Editing a two-helix minibinder against a DUF4440 protein

The target was a DUF4440 domain-containing protein from Bacteroidota, possibly one domain of a longer chain. The site was a face of beta strands with its bordering loops, and the binder, 64 residues long, laid two helices across it. All structures and binding changes were computed, and none was measured at the bench.

Target sequence: MNLPTRAQDAHATLAAAFNTGDLATVLSMYDYNGIIVPEPGKPVSGREQFEEAVKAILSIKGKMEIKTVYCLQTGNLAIGRSEWSITDGDDVKIKSKGIELMQQQPDGTWKIVIDHAFGALENV

Starting binder: GSRIYLLERFYRLIVKLRKLADKYNEENDDSPESRELYKEIARIMQALMKAAREMRAQAEEEQQ

Structure prediction before any mutation:
Amino acid sequence: MNLPTRAQDAHATLAAAFNTGDLATVLSMYDYNGIIVPEPGKPVSGREQFEEAVKAILSIKGKMEIKTVYCLQTGNLAIGRSEWSITDGDDVKIKSKGIELMQQQPDGTWKIVIDHAFGALENV
Amino acid sequence: GSRIYLLERFYRLIVKLRKLADKYNEENDDSPESRELYKEIARIMQALMKAAREMRAQAEEEQQ
Repeated sequence: MNLPTRAQDAHATLAAAFNTGDLATVLSMYDYNGIIVPEPGKPVSGREQFEEAVKAILSIKGKMEIKTVYCLQTGNLAIGRSEWSITDGDDVKIKSKGIELMQQQPDGTWKIVIDHAFGALENV
Repeated sequence: GSRIYLLERFYRLIVKLRKLADKYNEENDDSPESRELYKEIARIMQALMKAAREMRAQAEEEQQ
């Protein structure tokens, strides 16, 4: 799986990574010291807890789809606003709106540093 | 320690960043107001990067 070379491609690449079902492939999209917010208001830091949060999302049966609402880049940082779902056939397992802070690496690829998967819900 | 303070600051910065970025995306023009909004968004992104490093460092100390 190739990492994205443009910040606006990060969401599509992440969805493809999730749909491989491979933990290492999904983790490669994130900064090693990244932060994920798997529940509103409960950010997870620390590598072990981060990996468990990603495993939990991977355990949901279905196809991940992620739409980029916008991507705003300032230098080597970017914020992407997402709308995403995991759907198994007609069964919508989860659906939400997120915000992702991304950083360009020295090799020109982009990784997610903060993934607030529920960060764009209207009431939060 | 100061874990609660760091988490509250981190959450507030993300919420502020999302709200300002939404506004910038909707009103993006070449006005002085939009340019100031862009600068504030950039500052918040940098602050979030710093906050993330501090939260990581605190988590590592607690593993000792």

Step 1 introduced R18E/A21E/I41T, and predicted binding was much weaker. On the binder's first helix, Glu18 traded arginine's contacts with target Ile99, Ala120 and Val124 for a salt bridge to target Arg81, while Glu21 kept target Tyr70 but lost Ile79. On the second helix, Thr41 only grazed target Leu72, and the whole binder shifted. A carboxylate near hydrophobic Ile79 may have been costly. The starting sequence remained the working design.

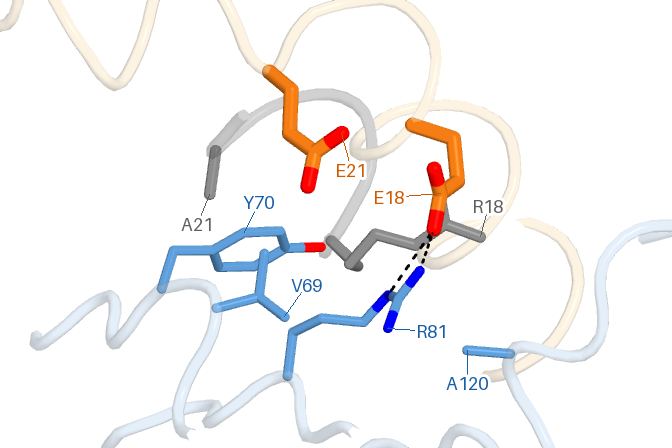
R18E/A21E near target Tyr70, Arg81 and Ala120, with the old binder laid onto the new pose, old side chains gray, new ones orange and target residues blue. Dashes in these pictures mark polar contacts in a single prediction; the text goes by what most predictions agree on, which may be fewer bonds.

With V15L/Y38F/M45F in step 2, the modelled interface deteriorated sharply, leaving no reliable placement. Binder Val15 had been peripheral and Tyr38 had hydrogen-bonded to the target's Gln73 backbone. Binder Met45 had nestled among target Thr74, Leu77, Ala78, Ile79 and Leu101, where a rigid ring may not fit. The edits were dropped.

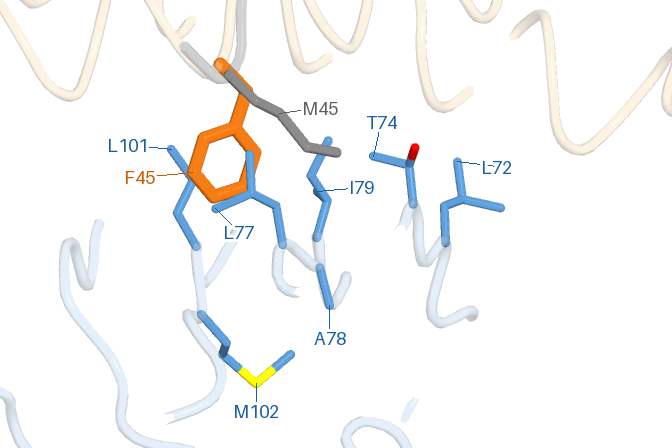
M45F among target Thr74, Leu77, Ile79 and Leu101.

Step 3, Y11I/R18K/A59V, ranked worse and was discarded. Binder Ile11 still touched target Gly41, and Val59 stayed at the fringe near target Ser45. Binder Lys18 kept the packing against target Ile99 and Ala120 but lacked arginine's hydrogen bond to the Val124 backbone. Such small differences did not clearly explain the loss.

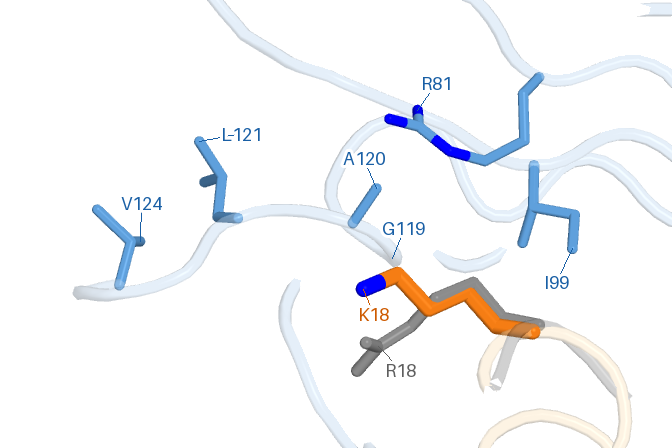
R18K beside target Ile99, Ala120 and Val124.

In step 4, L17Q/R56H brought a large predicted loss and was set aside. The binder had no dependable pose. Its Leu17 had rested on target Ile79 and its Arg56 on target Asn33. Glutamine may have suffered against a hydrophobic strand that offered its amide no partner.

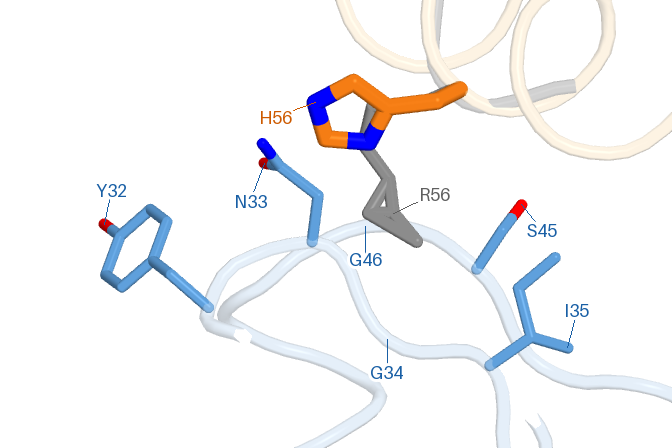
R56H near target Tyr32 and Asn33, with the variant laid onto the earlier design's pose.

M49Y/R56Q, in step 5, was predicted to impair binding severely, and the docking became uncertain. Binder Met49 had fitted against target Leu77, Leu101 and Val113, a patch perhaps too tight for tyrosine. The Asn33 contact of binder position 56 was edited too, so the cause was not isolated. Neither edit was kept.

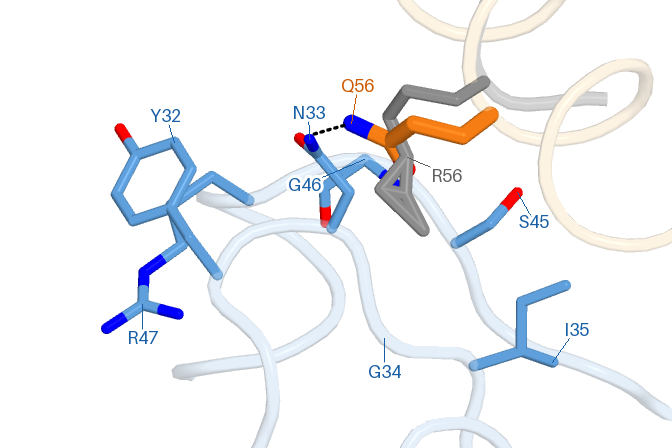
R56Q near target Tyr32, Asn33 and Arg47.

Step 6 tried R18Y/N25G/R56L, which ranked far worse and was dropped. Binder Tyr18 packed against target Arg81, Ile99 and Ala120, and Leu56 still met target Asn33. Gly25 gave up asparagine's contact with target Tyr70, and binder Ala52 and Met55 came away from target Ile35. Glycine may also have loosened the first helix.

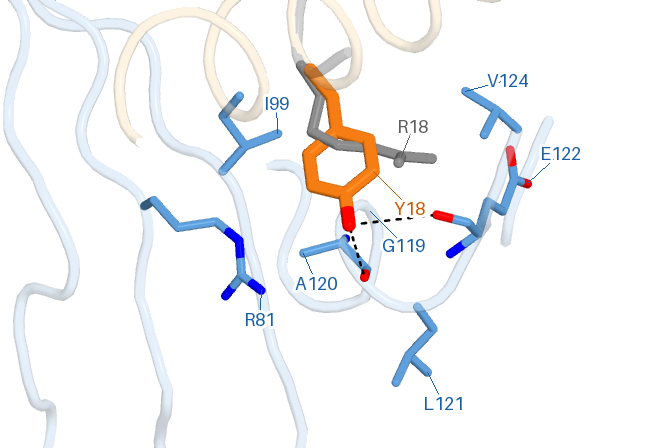
R18Y beside target Arg81, Ile99 and Ala120.

Predicted binding was much weaker with Y11L/A42I/L48F in step 7, and no trustworthy pose emerged. Binder Tyr11, Ala42 and Leu48 had touched target Gly41, Thr74 and Ile114, respectively. Enlarging two second-helix residues that faced the sheet could have pushed the helix off it. The working design stood.

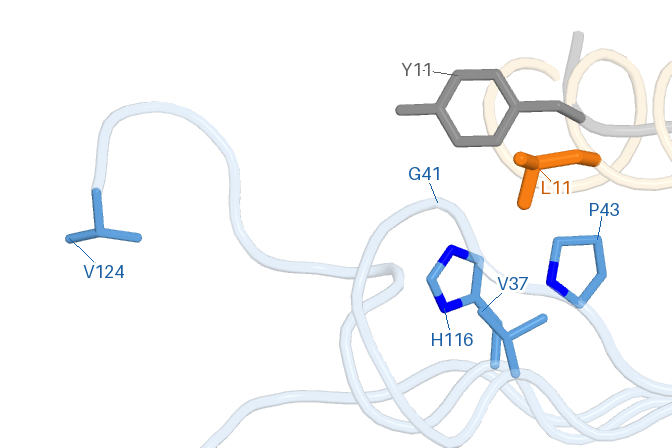
Y11L near target Val37, Gly41 and Pro43.

Step 8 made I14A/L17F, a steep predicted loss that was not retained. Binder Ile14 had covered target His116, and Leu17, one turn along, had covered target Ile79. The pair may have opened a gap at one spot and crowded the next, though the variant was too uncertainly placed to tell.

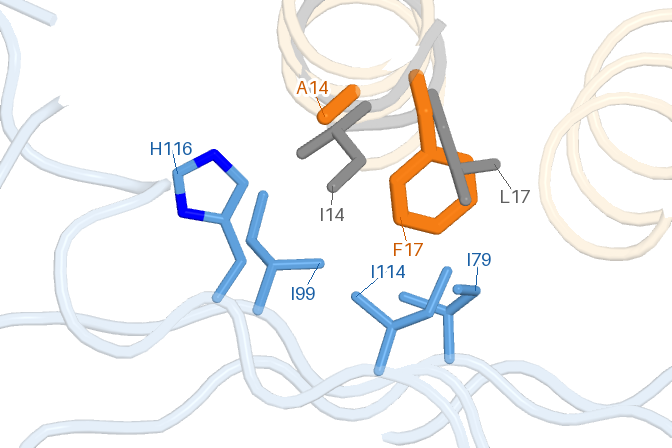
I14A/L17F facing target Ile79, Ile99 and His116.

After A21W/N25F in step 9, the modelled interface deteriorated badly and its geometry was unresolved. Binder Ala21 and Asn25 had both lain against target Tyr70, with the alanine also reaching Ile79. Such a close approach probably left no room for two aromatic rings. Both edits were discarded.

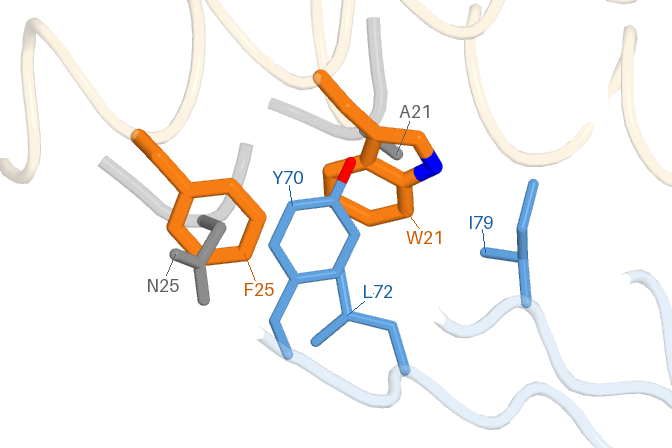
A21W/N25F near target Tyr70, Leu72 and Ile79.

L17M/M45Q/R56Y ranked far worse in step 10 and was abandoned. Binder Met17 still reached target Ile79, but Gln45 made none of methionine's contacts, Tyr56 left target Asn33, and the binder moved. Glutamine resembles methionine in length, so its polarity was a plausible liability beside target Leu77, Ile79 and Leu101.

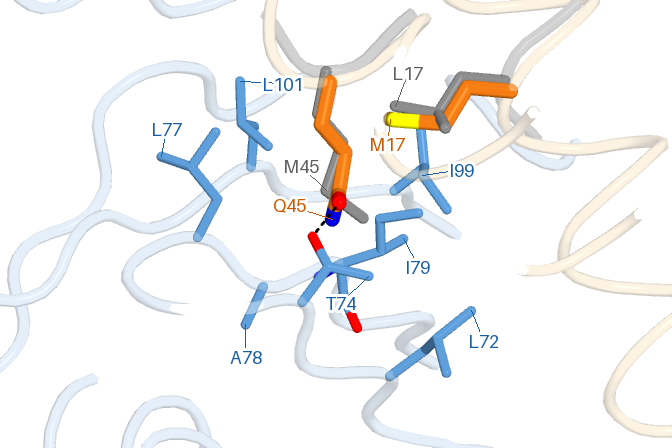
L17M/M45Q near target Leu77, Ile79 and Leu101.

Step 11, N25H/M45L/M49V, left predicted binding about level. Binder His25 stayed on target Tyr70, and Leu45 kept methionine's partners except target Thr74. The shorter Val49 reached only target Leu77, while binder Arg53 gained a hydrogen bond to target Gln103. Modest aliphatic side chains seemed tolerable here, but the working design was unchanged.

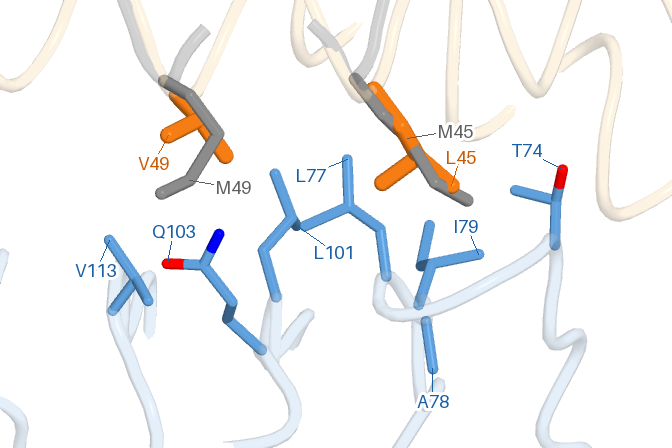
M45L/M49V against target Leu77, Ile79, Leu101 and Val113.

In step 12, L7E/A51V was predicted to improve binding, and both edits entered the working design. Binder Glu7 packed against target Pro43 as leucine had, and position 51 had no lasting target contact before or after. The gains lay elsewhere: binder Phe10 reached target Val37, and Tyr11 hydrogen-bonded to the target's Gly41 backbone. The first helix may have settled better against that loop, though neither edit could be credited alone.

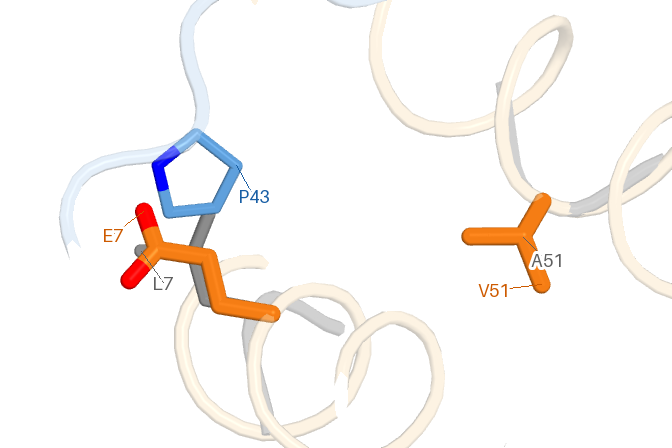
L7E/A51V, with target Pro43.

Step 13 tested R18G/Y38F/M45A, which ranked about the same and was not adopted. Binder Gly18 and Ala45 only brushed surfaces that arginine and methionine had covered. Phe38 kept target Thr74 but, lacking a hydroxyl, lost the bond to target Gln73. The contacts did not explain why so much lost packing cost so little, but neither long side chain appeared indispensable.

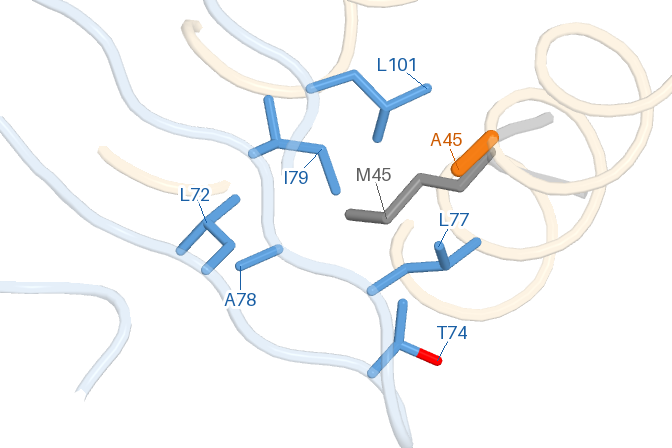
M45A facing target Leu77, Ile79 and Leu101.

Y11W/L17A gave a large predicted loss in step 14 and was dropped. Binder Trp11 added target Val37 to tyrosine's partners Gly41, Pro43 and His116, but lost the hydrogen bond to the Gly41 backbone. Binder Ala17 scarcely reached target Ile79, and Ala21 lost that residue too. Either the missing bond or the thinner hydrophobic cover could have mattered.

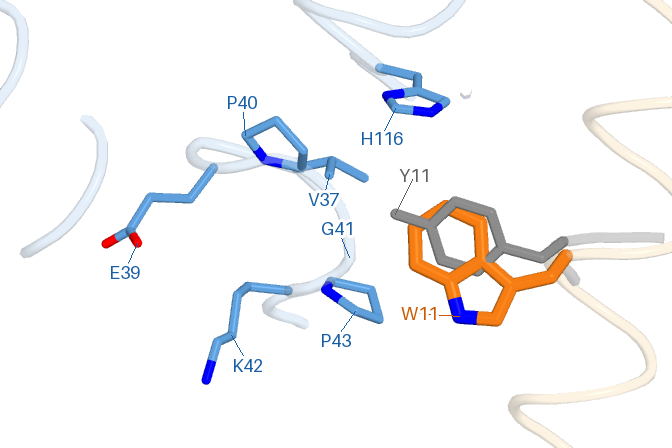
Y11W near target Val37, Gly41, Pro43 and His116.

With A21W/Y38W in step 15, predicted binding was far weaker and no convincing pose remained. Binder Ala21 had faced target Tyr70 and Ile79, and Tyr38 had faced target Gln73 and Thr74. Sharing Trp21 with step 9, this variant strengthened the suspicion of crowding at Tyr70. It was discarded.

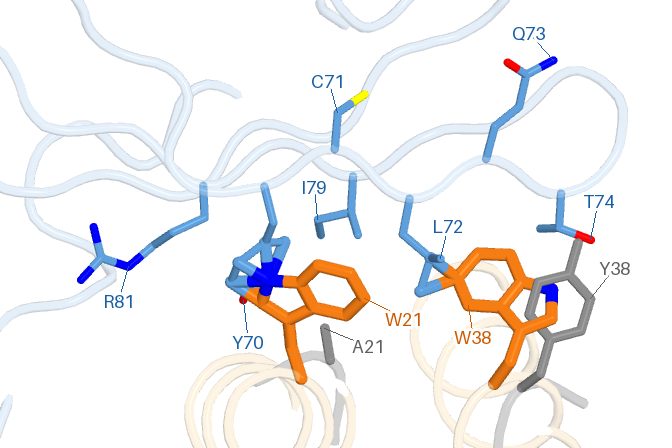
A21W/Y38W near target Tyr70, Gln73, Thr74 and Ile79.

Step 16, R18L/D22T, made little predicted difference and was not carried forward. Binder Leu18 packed on target Ile99 and Ala120 without arginine's hydrogen bond, by then to the Gly119 backbone. Binder Thr22 kept aspartate's hydrogen bonding to target Tyr70 but lost the salt bridge to Arg81. Neither charge seemed essential.

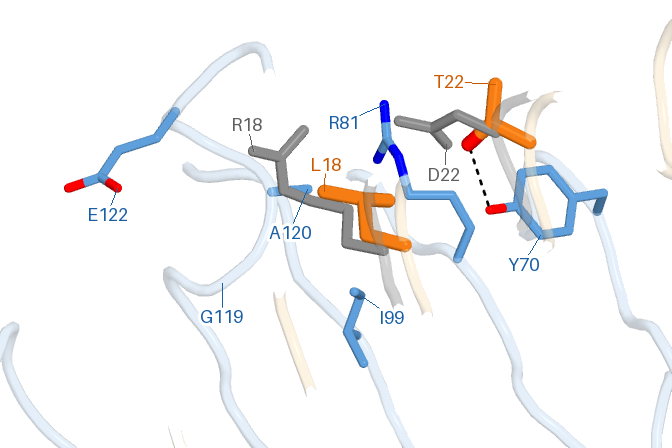
R18L/D22T beside target Tyr70, Arg81, Ile99 and Ala120.

For M45L/R56K in step 17, the modelled interface deteriorated greatly, and the binder could not be placed with confidence. The edits touched its contacts with the target's Leu77 patch and Asn33. Leucine had been tolerated in step 11, hinting at Lys56 or the changed background, but the earlier contacts offered no clear explanation. The working design stayed.

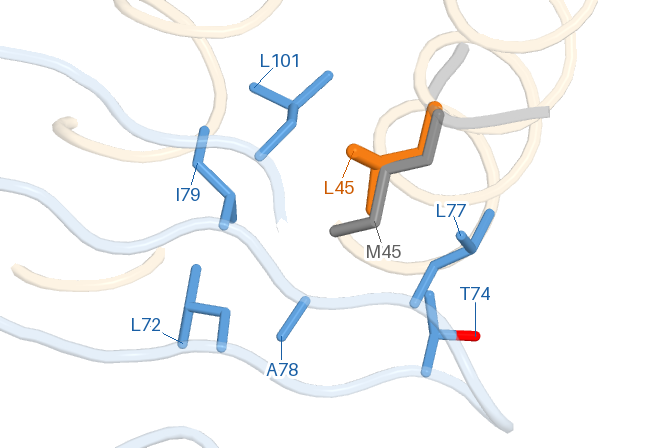
M45L among target Leu77, Ile79 and Leu101.

Step 18 combined E8R/I14M/Y38F, and predicted binding was stronger. Binder position 8 remained off the target, and Phe38 kept target Thr74 while giving up the Gln73 bond. Binder Met14 stayed on target His116 and exchanged Ile99 for Ile114, while binder Leu17 picked up Ile99 and Arg56 hydrogen-bonded to target Asn33. Flexible methionine may have let the helix fit the sheet better, though no edit was tested alone. All three joined the working design.

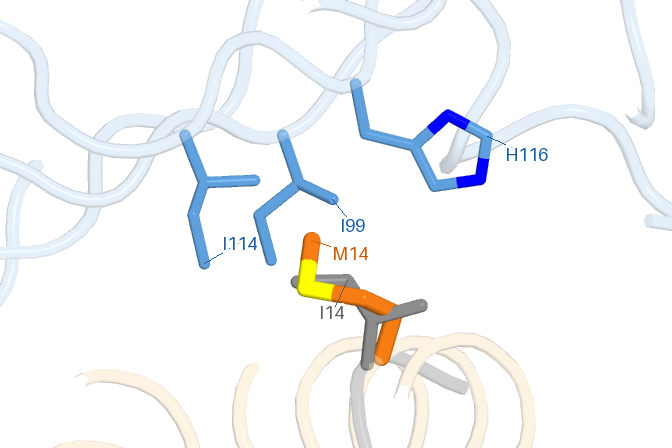
I14M near target Ile99, Ile114 and His116.

V15F/R18Y/R56Q, in step 19, ranked about level and was not kept. Binder Phe15 found no stable partner, while Tyr18 held target Ile99 and Ala120 and hydrogen-bonded to the latter's backbone. Binder Gln56 lost arginine's contacts with target Tyr32 and Arg47 but still touched Asn33 and bonded to the Gly46 backbone. This suggested that companion edits, or the older background, drove the losses in steps 5 and 6.

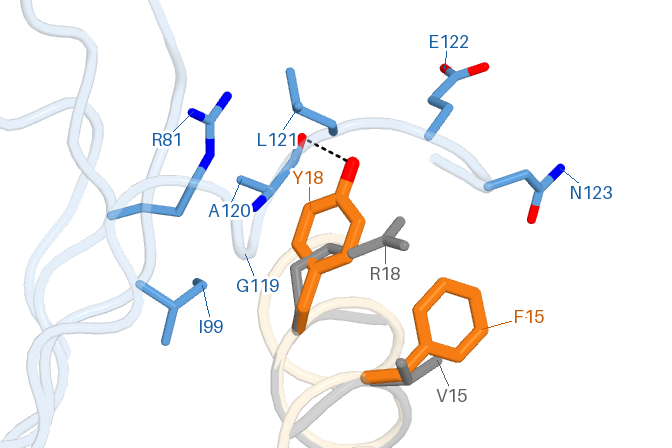
V15F/R18Y, with target Arg81, Ile99 and Ala120.

The best design came from step 18 and carried L7E/E8R/I14M/Y38F/A51V. It ranked better than the start, with a confidently modelled interface.

Final binder: GSRIYLERRFYRLMVKLRKLADKYNEENDDSPESRELFKEIARIMQALMKVAREMRAQAEEEQQ

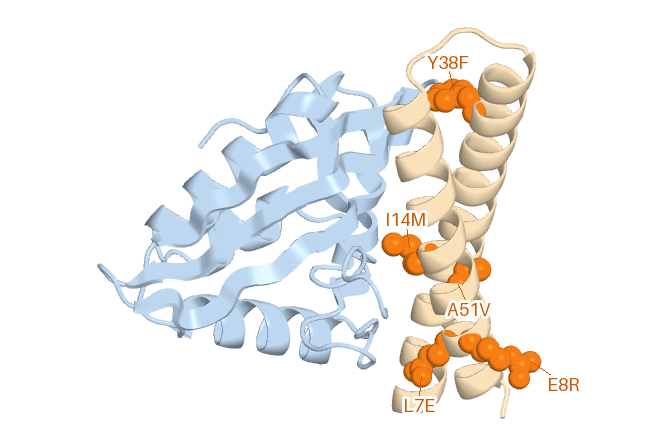
The final complex, with the target pale blue, the binder pale orange and side chains that differ from the start as orange spheres.

The predictions favored a hydrophobic stripe fitted closely to the target's sheet. Binder Phe10, Met14 and Leu17 covered target Ile35, Val37, Ile114, His116, Ile79 and Ile99, while Met45, Leu48 and Met49 covered the surface from Leu77 and Leu101 to Ile114. At the edges, the favored binder side chains were Tyr11 for hydrogen bonding to the target's Gly41 loop, small Ala21 and a hydrogen-bonding residue 22 at target Tyr70, Phe38 on target Thr74, and Arg56, or in one setting glutamine, at target Asn33. Binder position 18 accepted varied side chains, and position 45 could shrink.

Because edits always came in groups, the cautions are inferences. The predictions disfavored aromatic bulk at binder positions 17, 21, 45, 48 and 49, polar side chains at 17, 21 and 45, and alanine at 14 or 17. Moderate size and hydrophobic fit over the strands, with hydrogen bonds around the rim, appeared to suit this target best.